Q: The target is pyridoxine/pyridoxamine 5'-phosphate oxidase from Saprospiraceae.

Target sequence: MNFLLESTVLADPINQFGLWLQEAYDAGDKMANTMVLSTVDAENIPSSRIVLLKDAHQNGFTFFTNYNSNKAKSLNQNKYASLLFFWKDLERQVMVVGKVNKLSKEESAAYFDTRPRDSQLASWASNQSEVIADRDQLDASFFYYQKKFETVAHIPMPDHWGGYILVPSSIEFWQGRENRLNDRLLFTSEDGKWILNRLSP

Starting nanobody: QVQLVESGGGLVQAGGSLRLSCAASGFEVSRYAMYWYRQAPGKEREWVAAIWSIGGLTEYADSVKGRFTISRDNAKNTVYLQMNSLKPEDTAVYYCYVYDNRSYWGQGTQVTVSA

A model of the two together, with the target as the first chain:
Amino acid sequence: MNFLLESTVLADPINQFGLWLQEAYDAGDKMANTMVLSTVDAENIPSSRIVLLKDAHQNGFTFFTNYNSNKAKSLNQNKYASLLFFWKDLERQVMVVGKVNKLSKEESAAYFDTRPRDSQLASWASNQSEVIADRDQLDASFFYYQKKFETVAHIPMPDHWGGYILVPSSIEFWQGRENRLNDRLLFTSEDGKWILNRLSP
Amino acid sequence: QVQLVESGGGLVQAGGSLRLSCAASGFEVSRYAMYWYRQAPGKEREWVAAIWSIGGLTEYADSVKGRFTISRDNAKNTVYLQMNSLKPEDTAVYYCYVYDNRSYWGQGTQVTVSA
Repeated sequence: MNFLLESTVLADPINQFGLWLQEAYDAGDKMANTMVLSTVDAENIPSSRIVLLKDAHQNGFTFFTNYNSNKAKSLNQNKYASLLFFWKDLERQVMVVGKVNKLSKEESAAYFDTRPRDSQLASWASNQSEVIADRDQLDASFFYYQKKFETVAHIPMPDHWGGYILVPSSIEFWQGRENRLNDRLLFTSEDGKWILNRLSP
Repeated sequence: QVQLVESGGGLVQAGGSLRLSCAASGFEVSRYAMYWYRQAPGKEREWVAAIWSIGGLTEYADSVKGRFTISRDNAKNTVYLQMNSLKPEDTAVYYCYVYDNRSYWGQGTQVTVSA
């Protein structure tokens, strides 16, 4: 069991997150970049869903989605969100809270280019969270775009697909320990600097 | 100012190898996703490889998987593209790319693979 200590934690919480993410991959979690995105709509109703972290860097945490989805509609009304990572076998959790901004079309297109071709086609075919008649309607839409782009080497990014970046205001690291005396280290962003505090379990 | 300078292109026979370099300035390559693109004559630019800012994770276009390797050397602030088992279809100008508030492209380096 690893301890989470103020004396050994990295000063930059993005780097500390990267270390824990890599340790989760090394421990055999092939889906370590899986996270729960929690959003709040205009009526203060929270909702959550699984999304994949694409990258984390000094500017924040990036993920991609359909801009017409319910999560995107909530983010248009309330920019605040949380990201929750849970690595069960390591008894670790990370919670990131912050403001979400859309990525530019240019940056989103670069990420879109890296997606497998069938995923690119699915992005064209899907209006996530909309009511559709049946599965056959979805399959027909996918087939339509498959044929439309059949001879096209570069599939362009659809207008309704793109990225978000969450700019963190706080990042909490949680390490399970015996007797529920868990380590909780909270980084808070204040005036461009990270302030570290230990929280009671 | 962000600058990207590619080098290492040239003429090589099919089956050969080249290593491209992208020397970066104005930012740290370890903190951004870095990309290689290529453009063959008369064709649209296409994505080739990416290296993400965390974990050293890499992704490749299907056409180059298993033959090309993207890497970076943080001490030299440089990104590499090792290209093995080259085919005539790999003939293109290769560009290094980063997004930092806007897109930045290198000038490109020509790779020509002869049959």

A: Every structure and binding outcome here is a computed prediction, not an assay result.

Q: Numbering each chain sequentially, the first mutant changes the nanobody's isoleucine 54 to valine and tyrosine 97 to leucine. Ile54 sits in CDR2 against target Phe17, Leu21 and Ala56, and Tyr97 in CDR3 against target Ala110. Does it lose predicted affinity?

A: Yes, so the starting design remains the reference, the best so far. Val54 trades target Phe17 for Gly18, and Leu97 hardly reaches Ala110. Binder Arg31 gains a hydrogen bond to target Asn15, but binder Tyr99 loses target Ser104. The smaller side chains probably fill the interface less well.

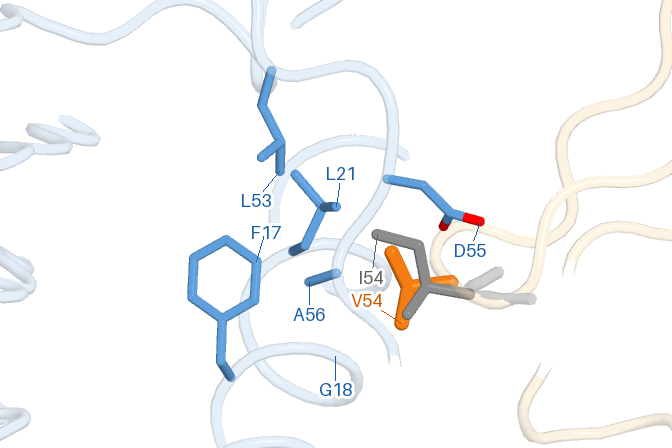
Isoleucine 54 to valine near target Phe17, Leu21 and Ala56, with the old side chain gray, the new one orange and target residues blue. These views use one predicted model apiece and draw its polar contacts as dashes; a bond that most other predictions lack is treated as absent in the text.

Q: Next come tyrosine 99 to isoleucine, arginine 102 to serine and serine 103 to aspartate, all in CDR3. Tyr99 hydrogen-bonds to target Ser104 and lies against Glu106 and Glu107; the other two graze Glu106. Is this predicted to bind less well than the reference?

A: Yes, much less well. Ile99 keeps the glutamates but loses Ser104, positions 102 and 103 disengage, and binder Tyr97 leaves target Ala110. Losing the hydroxyl and adding negative charge near an acidic patch may both hurt.

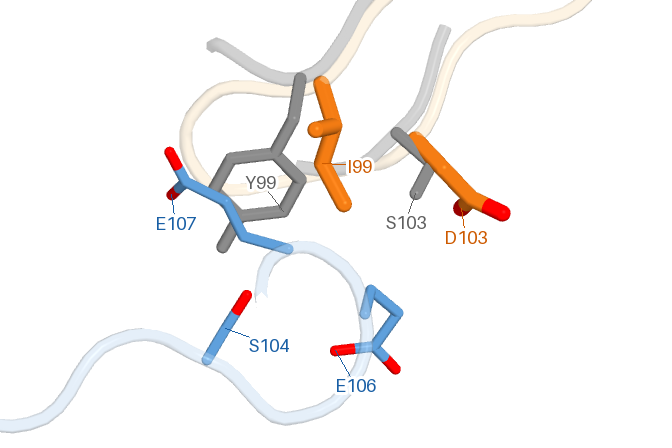
Tyrosine 99 to isoleucine and serine 103 to aspartate, with target Ser104, Glu106 and Glu107.

Q: What's the predicted outcome of tyrosine 35 to phenylalanine, glycine 55 to isoleucine and tyrosine 97 to serine? Tyr35 in CDR1 rests on target Ala110 and Thr114, Gly55 in CDR2 brushes target Gln22, and Tyr97 meets Ala110.

A: A large reduction, with no reliable binding position. Altering both tyrosines on the same target helix may unseat the nanobody, though no change can be singled out.

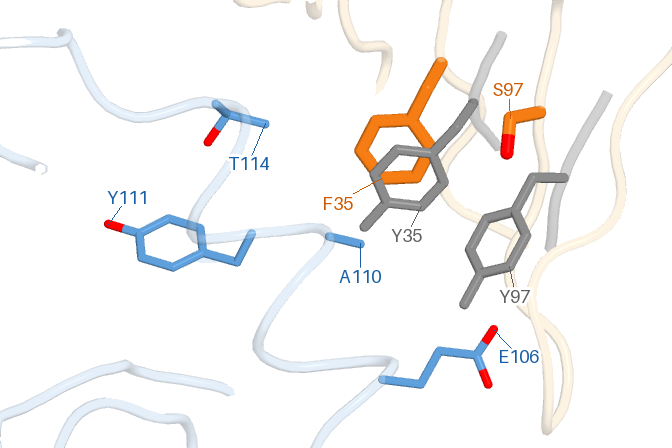
Tyrosine 35 to phenylalanine and tyrosine 97 to serine, with target Ala110, Tyr111 and Thr114.

Q: Does a mutant with tyrosine 35 to serine and tryptophan 52 to histidine lose predicted affinity? Tyr35 covers target Ala110 and Thr114, and Trp52 in CDR2 spans target Lys54, Asp55, Tyr111 and Thr114.

A: Yes, heavily, and its placement is uncertain. Both replacements are smaller and more polar, which likely strips away central packing.

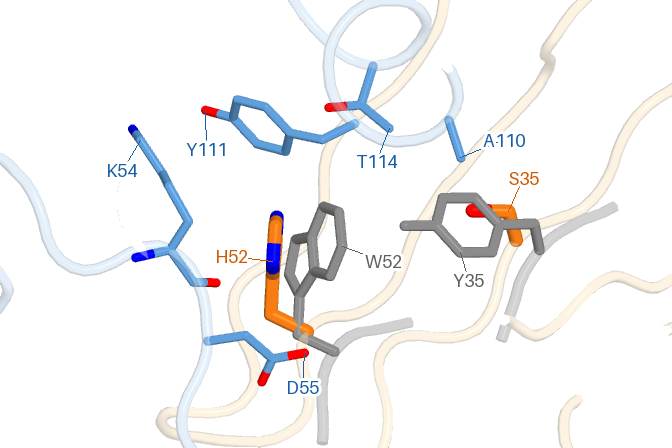
Tryptophan 52 to histidine and tyrosine 35 to serine, with target Lys54, Asp55, Ala110, Tyr111 and Thr114.

Q: Now take serine 53 to threonine, isoleucine 54 to valine and serine 103 to arginine. Ser53 in CDR2 hydrogen-bonds to target Asp55 and Ala56's backbone, Ile54 contacts target Phe17, Leu21 and Ala56, and Ser103 skims Glu106. Is predicted binding weaker than the reference's?

A: Yes, weaker. Thr53 keeps the Asp55 bonds and meets target His57, but drops the Ala56 bond. Val54 again misses Phe17, Arg103 only skims Glu106, and binder Tyr99 stops packing against target Ser104. Both valine mutants fall, hinting that isoleucine's extra carbon matters.

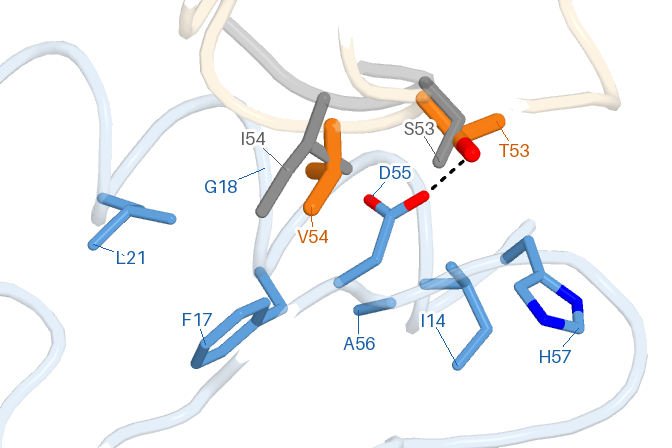
Isoleucine 54 to valine and serine 53 to threonine, with target Phe17, Leu21, Asp55, Ala56 and His57.

Q: What's the computed outcome of tyrosine 35 to alanine with tyrosine 97 to isoleucine? Both rings touch target Ala110, and Tyr35 also touches Thr114.

A: A steep reduction, without a dependable docking arrangement. Alanine is small, so that stretch of target helix probably needs broad rings to cover it.

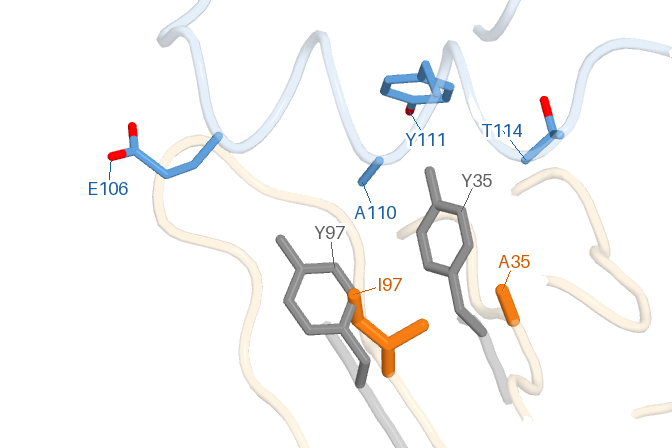
Tyrosine 35 to alanine and tyrosine 97 to isoleucine, with target Ala110, Tyr111 and Thr114.

Q: Another mutant has arginine 31 to asparagine, tryptophan 52 to phenylalanine and leucine 57 to arginine. Arg31 in CDR1 grazes target Asp12, His57 and Gln58; Trp52 contacts target Lys54, Asp55, Tyr111 and Thr114; and Leu57 in CDR2 meets target Tyr25. Does it lose predicted affinity?

A: No, it gains affinity and becomes the reference, carrying all three changes forward. Asn31 hydrogen-bonds to and packs against Gln58, Phe52 keeps Asp55 and Tyr111, and Arg57 has no lasting contact. The new polar pairing may help, while a smaller hydrophobic ring appears sufficient at 52.

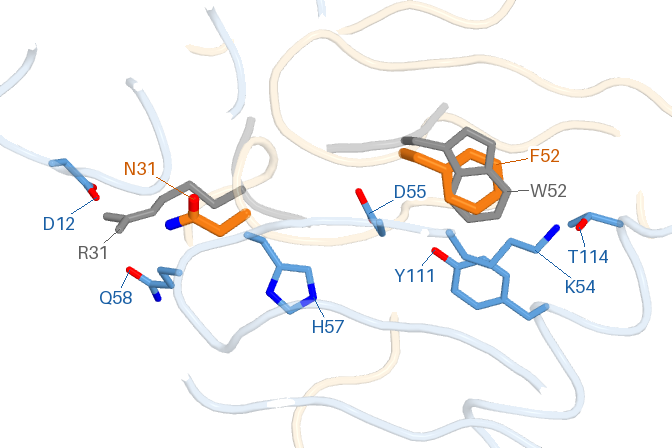
Tryptophan 52 to phenylalanine and arginine 31 to asparagine, with target Asp55, Gln58 and Tyr111.

Q: With tyrosine 32 to isoleucine and serine 103 to tryptophan, is binding expected to fall below the new reference? Tyr32 in CDR1 now just brushes target Asn59, as Ser103 does Glu106.

A: Yes, far below. Ile32 has no stable contact, and Trp103 leans on Glu106. The contacts don't explain so large a drop.

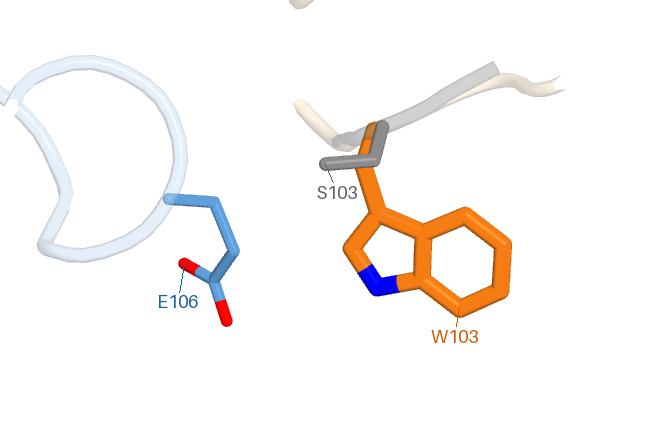
Serine 103 to tryptophan, with target Glu106.

Q: What's the predicted outcome of phenylalanine 52 to tyrosine and tyrosine 99 to arginine? Phe52 lies against target Asp55 and Tyr111, and Tyr99 against target Ser104, Glu106 and Glu107.

A: A large reduction, with no convincing complex. Arginine might seem suited to the glutamates, but may not replace tyrosine's flat ring. The added hydroxyl at 52 could also interfere.

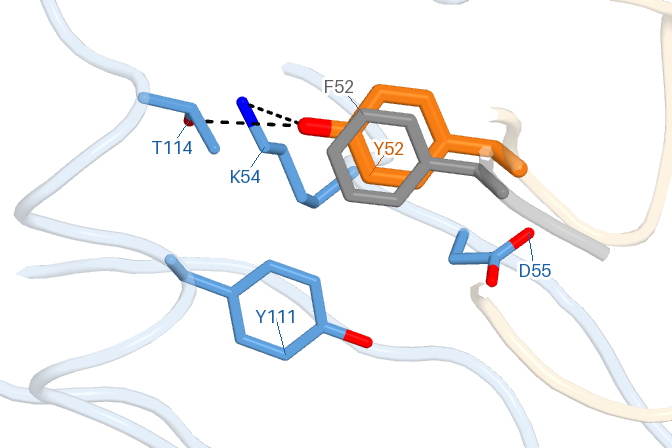
Phenylalanine 52 to tyrosine, with target Lys54, Asp55, Tyr111 and Thr114.

Q: Does pairing tyrosine 97 to histidine with tyrosine 99 to arginine cost predicted affinity? Those tyrosines cover target Ala110 and the Ser104, Glu106 and Glu107 patch, respectively.

A: Yes, a great deal, and the binding position is again unresolved. Arg99 is shared with the previous mutant, making it a suspect, though His97 may contribute.

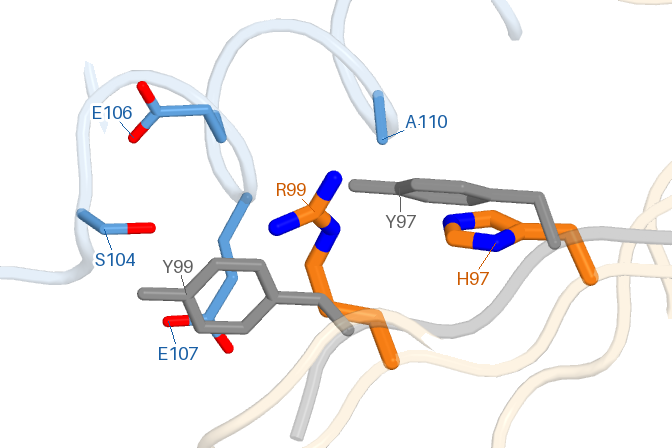
Tyrosine 99 to arginine and tyrosine 97 to histidine, with target Ser104, Glu106, Glu107 and Ala110.

Q: Consider phenylalanine 52 to isoleucine, glycine 55 to valine and tyrosine 99 to asparagine. Phe52 touches target Asp55 and Tyr111, Gly55 grazes target Gln22, and Tyr99 holds Ser104 and both glutamates. Is it predicted to bind less well than the reference?

A: Yes, far less well. Val55 reaches target Leu21, Gln22 and Tyr25, and binder Arg57 also meets Tyr25. But Ile52 keeps only Tyr111, Asn99 only Glu107, and binder Asn31 stops packing against target Gln58. Losing two rings probably outweighs the new contacts.

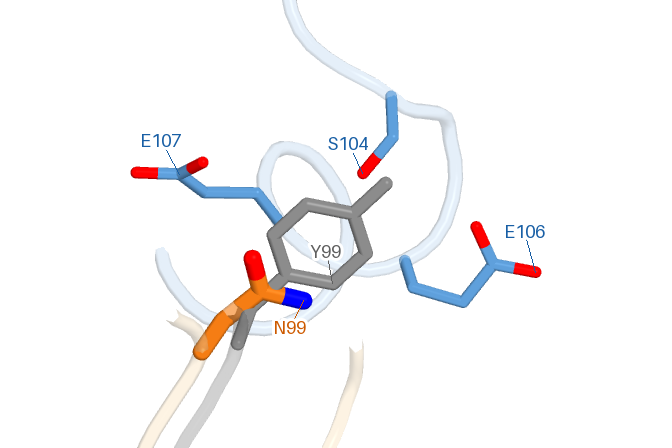
Tyrosine 99 to asparagine, with target Ser104, Glu106 and Glu107.

Q: What's the modelled outcome of tyrosine 32 to histidine and arginine 102 to lysine? Tyr32 skims target Asn59, and Arg102 currently has no consistent contact.

A: An improvement, so the reference takes both changes. His32 has no steady partner, and Lys102 only grazes target Glu106. Lysine keeps a positive charge near that acid, but these contacts don't account for the gain.

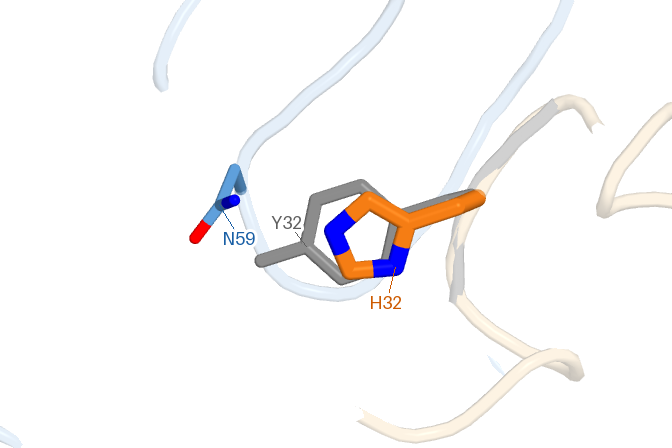
Tyrosine 32 to histidine, with target Asn59.

Q: Does serine 53 to alanine with glycine 55 to leucine lose predicted affinity? Ser53 bonds to target Asp55 through both backbone and side chain and touches His57, while Gly55 brushes target Gln22.

A: No, it gains affinity, and both changes enter the reference. Ala53 loses the side-chain bond but keeps the backbone bond and His57. Leu55 spreads across target Gly18, Leu21, Gln22 and Tyr25, while binder Ile54 gives up Gly18. Binder Phe52 now touches target Lys54, which binder Arg57 also approaches despite their like charges. Leucine covering the largely nonpolar helix face is a plausible, though not isolated, cause.

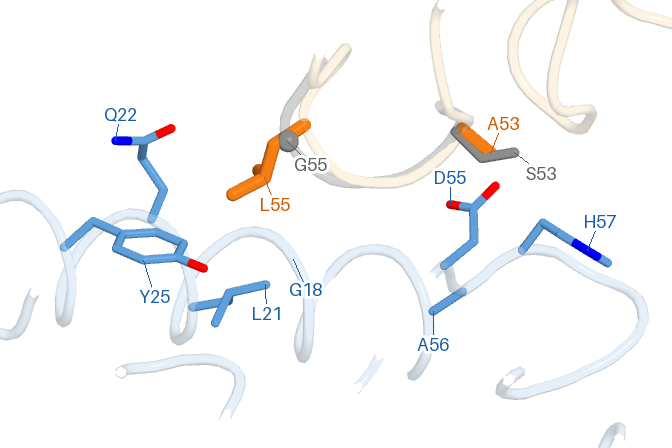
Serine 53 to alanine and glycine 55 to leucine, with target Gly18, Leu21, Gln22, Tyr25, Asp55 and His57.

Q: Are alanine 33 to isoleucine and serine 103 to lysine predicted to weaken binding against this reference? Ala33 in CDR1 sits against target Tyr111, and Ser103 grazes Glu106.

A: Yes, greatly. Ile33 loses Tyr111 and hardly reaches target Asp55, while Lys103 packs against Glu106. Position 33 may lack room for a branched side chain.

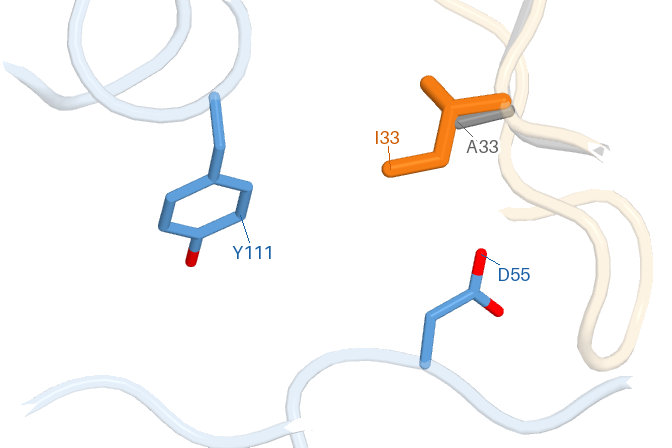
Alanine 33 to isoleucine, with target Asp55 and Tyr111.

Q: What's the predicted outcome of isoleucine 54 to valine, tyrosine 99 to histidine and serine 103 to arginine? Ile54 contacts target Phe17, Leu21, Asp55 and Ala56, Tyr99 holds Ser104 and both glutamates, and Ser103 skims Glu106.

A: A large reduction. Val54 adds a backbone bond to Ala56 but loses Phe17 and Leu21. His99 still bonds to Ser104 yet packs only against Glu107, and Arg103 meets Glu106. Hydrogen bonds apparently cannot make up for the lost packing.

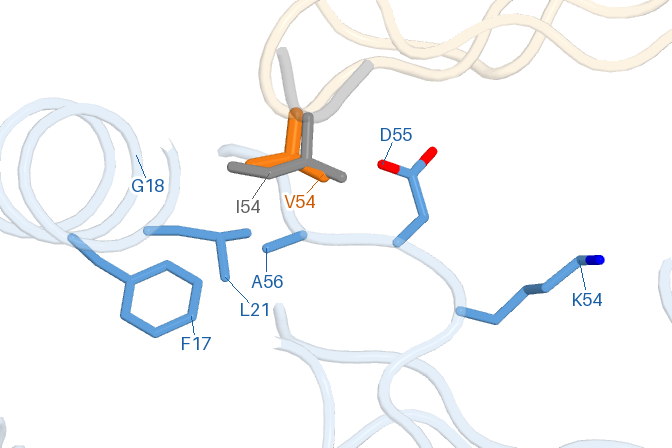
Isoleucine 54 to valine, with target Phe17, Leu21, Asp55 and Ala56.

Q: Do isoleucine 54 to arginine and tyrosine 99 to arginine lower predicted affinity? Ile54 nestles by target Phe17 and Leu21, and Tyr99 by Ser104 and the glutamates.

A: Yes, sharply, leaving no trustworthy placement. Arg54 would bring charge into a hydrophobic patch, and Arg99 has already accompanied large losses.

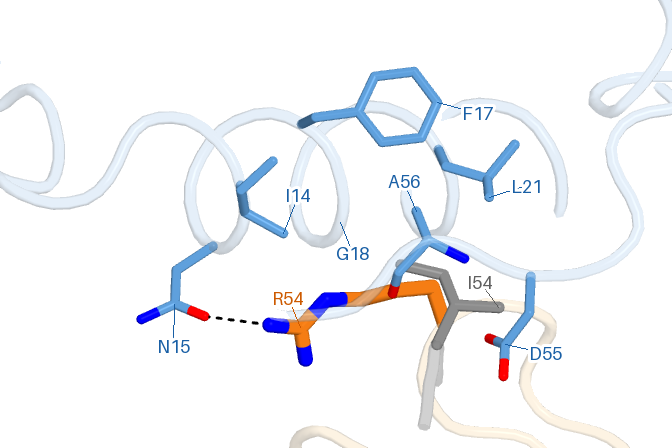
Isoleucine 54 to arginine, with target Phe17, Leu21, Asp55 and Ala56.

Q: Which design comes out best overall?

A: The reference with Asn31, His32, Phe52, Ala53, Leu55, Arg57 and Lys102. It is predicted to bind far better than the start, with a confidently modelled interface.

Final sequence: QVQLVESGGGLVQAGGSLRLSCAASGFEVSNHAMYWYRQAPGKEREWVAAIFAILGRTEYADSVKGRFTISRDNAKNTVYLQMNSLKPEDTAVYYCYVYDNKSYWGQGTQVTVSA

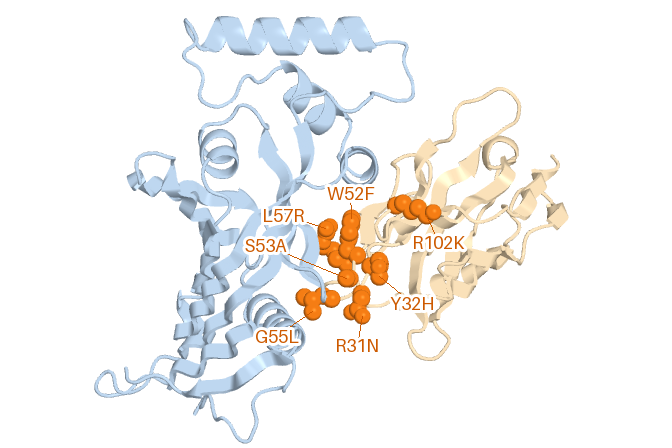
The whole final complex, with the target pale blue, the nanobody pale orange and side chains differing from the start as orange spheres.

Q: What does this target want from a binder?

A: The predictions favor hydrophobic side chains in CDR2: Ile54 against target Phe17 and Leu21, Leu55 along the same helix to Tyr25, and Phe52 against target Tyr111. The backbones of binder residues 53 and 54 hydrogen-bond to target Asp55, so a hydroxyl at 53 appears dispensable.

On the other target helix, they favor binder Tyr35 over Ala110 and Thr114, a small Ala33 beside Tyr111, and framework Tyr37 and Trp47 at Asp113. Binder Tyr99 supplies both a ring for the glutamates and a hydrogen bond to Ser104, and a compact, polar Asn31 suits target Gln58.

They disfavor replacing binder Tyr35, Tyr97 or Tyr99, shortening or charging Ile54, and putting bulk or charge at 103. Every mutant has several changes, so these preferences are inferences rather than isolated effects.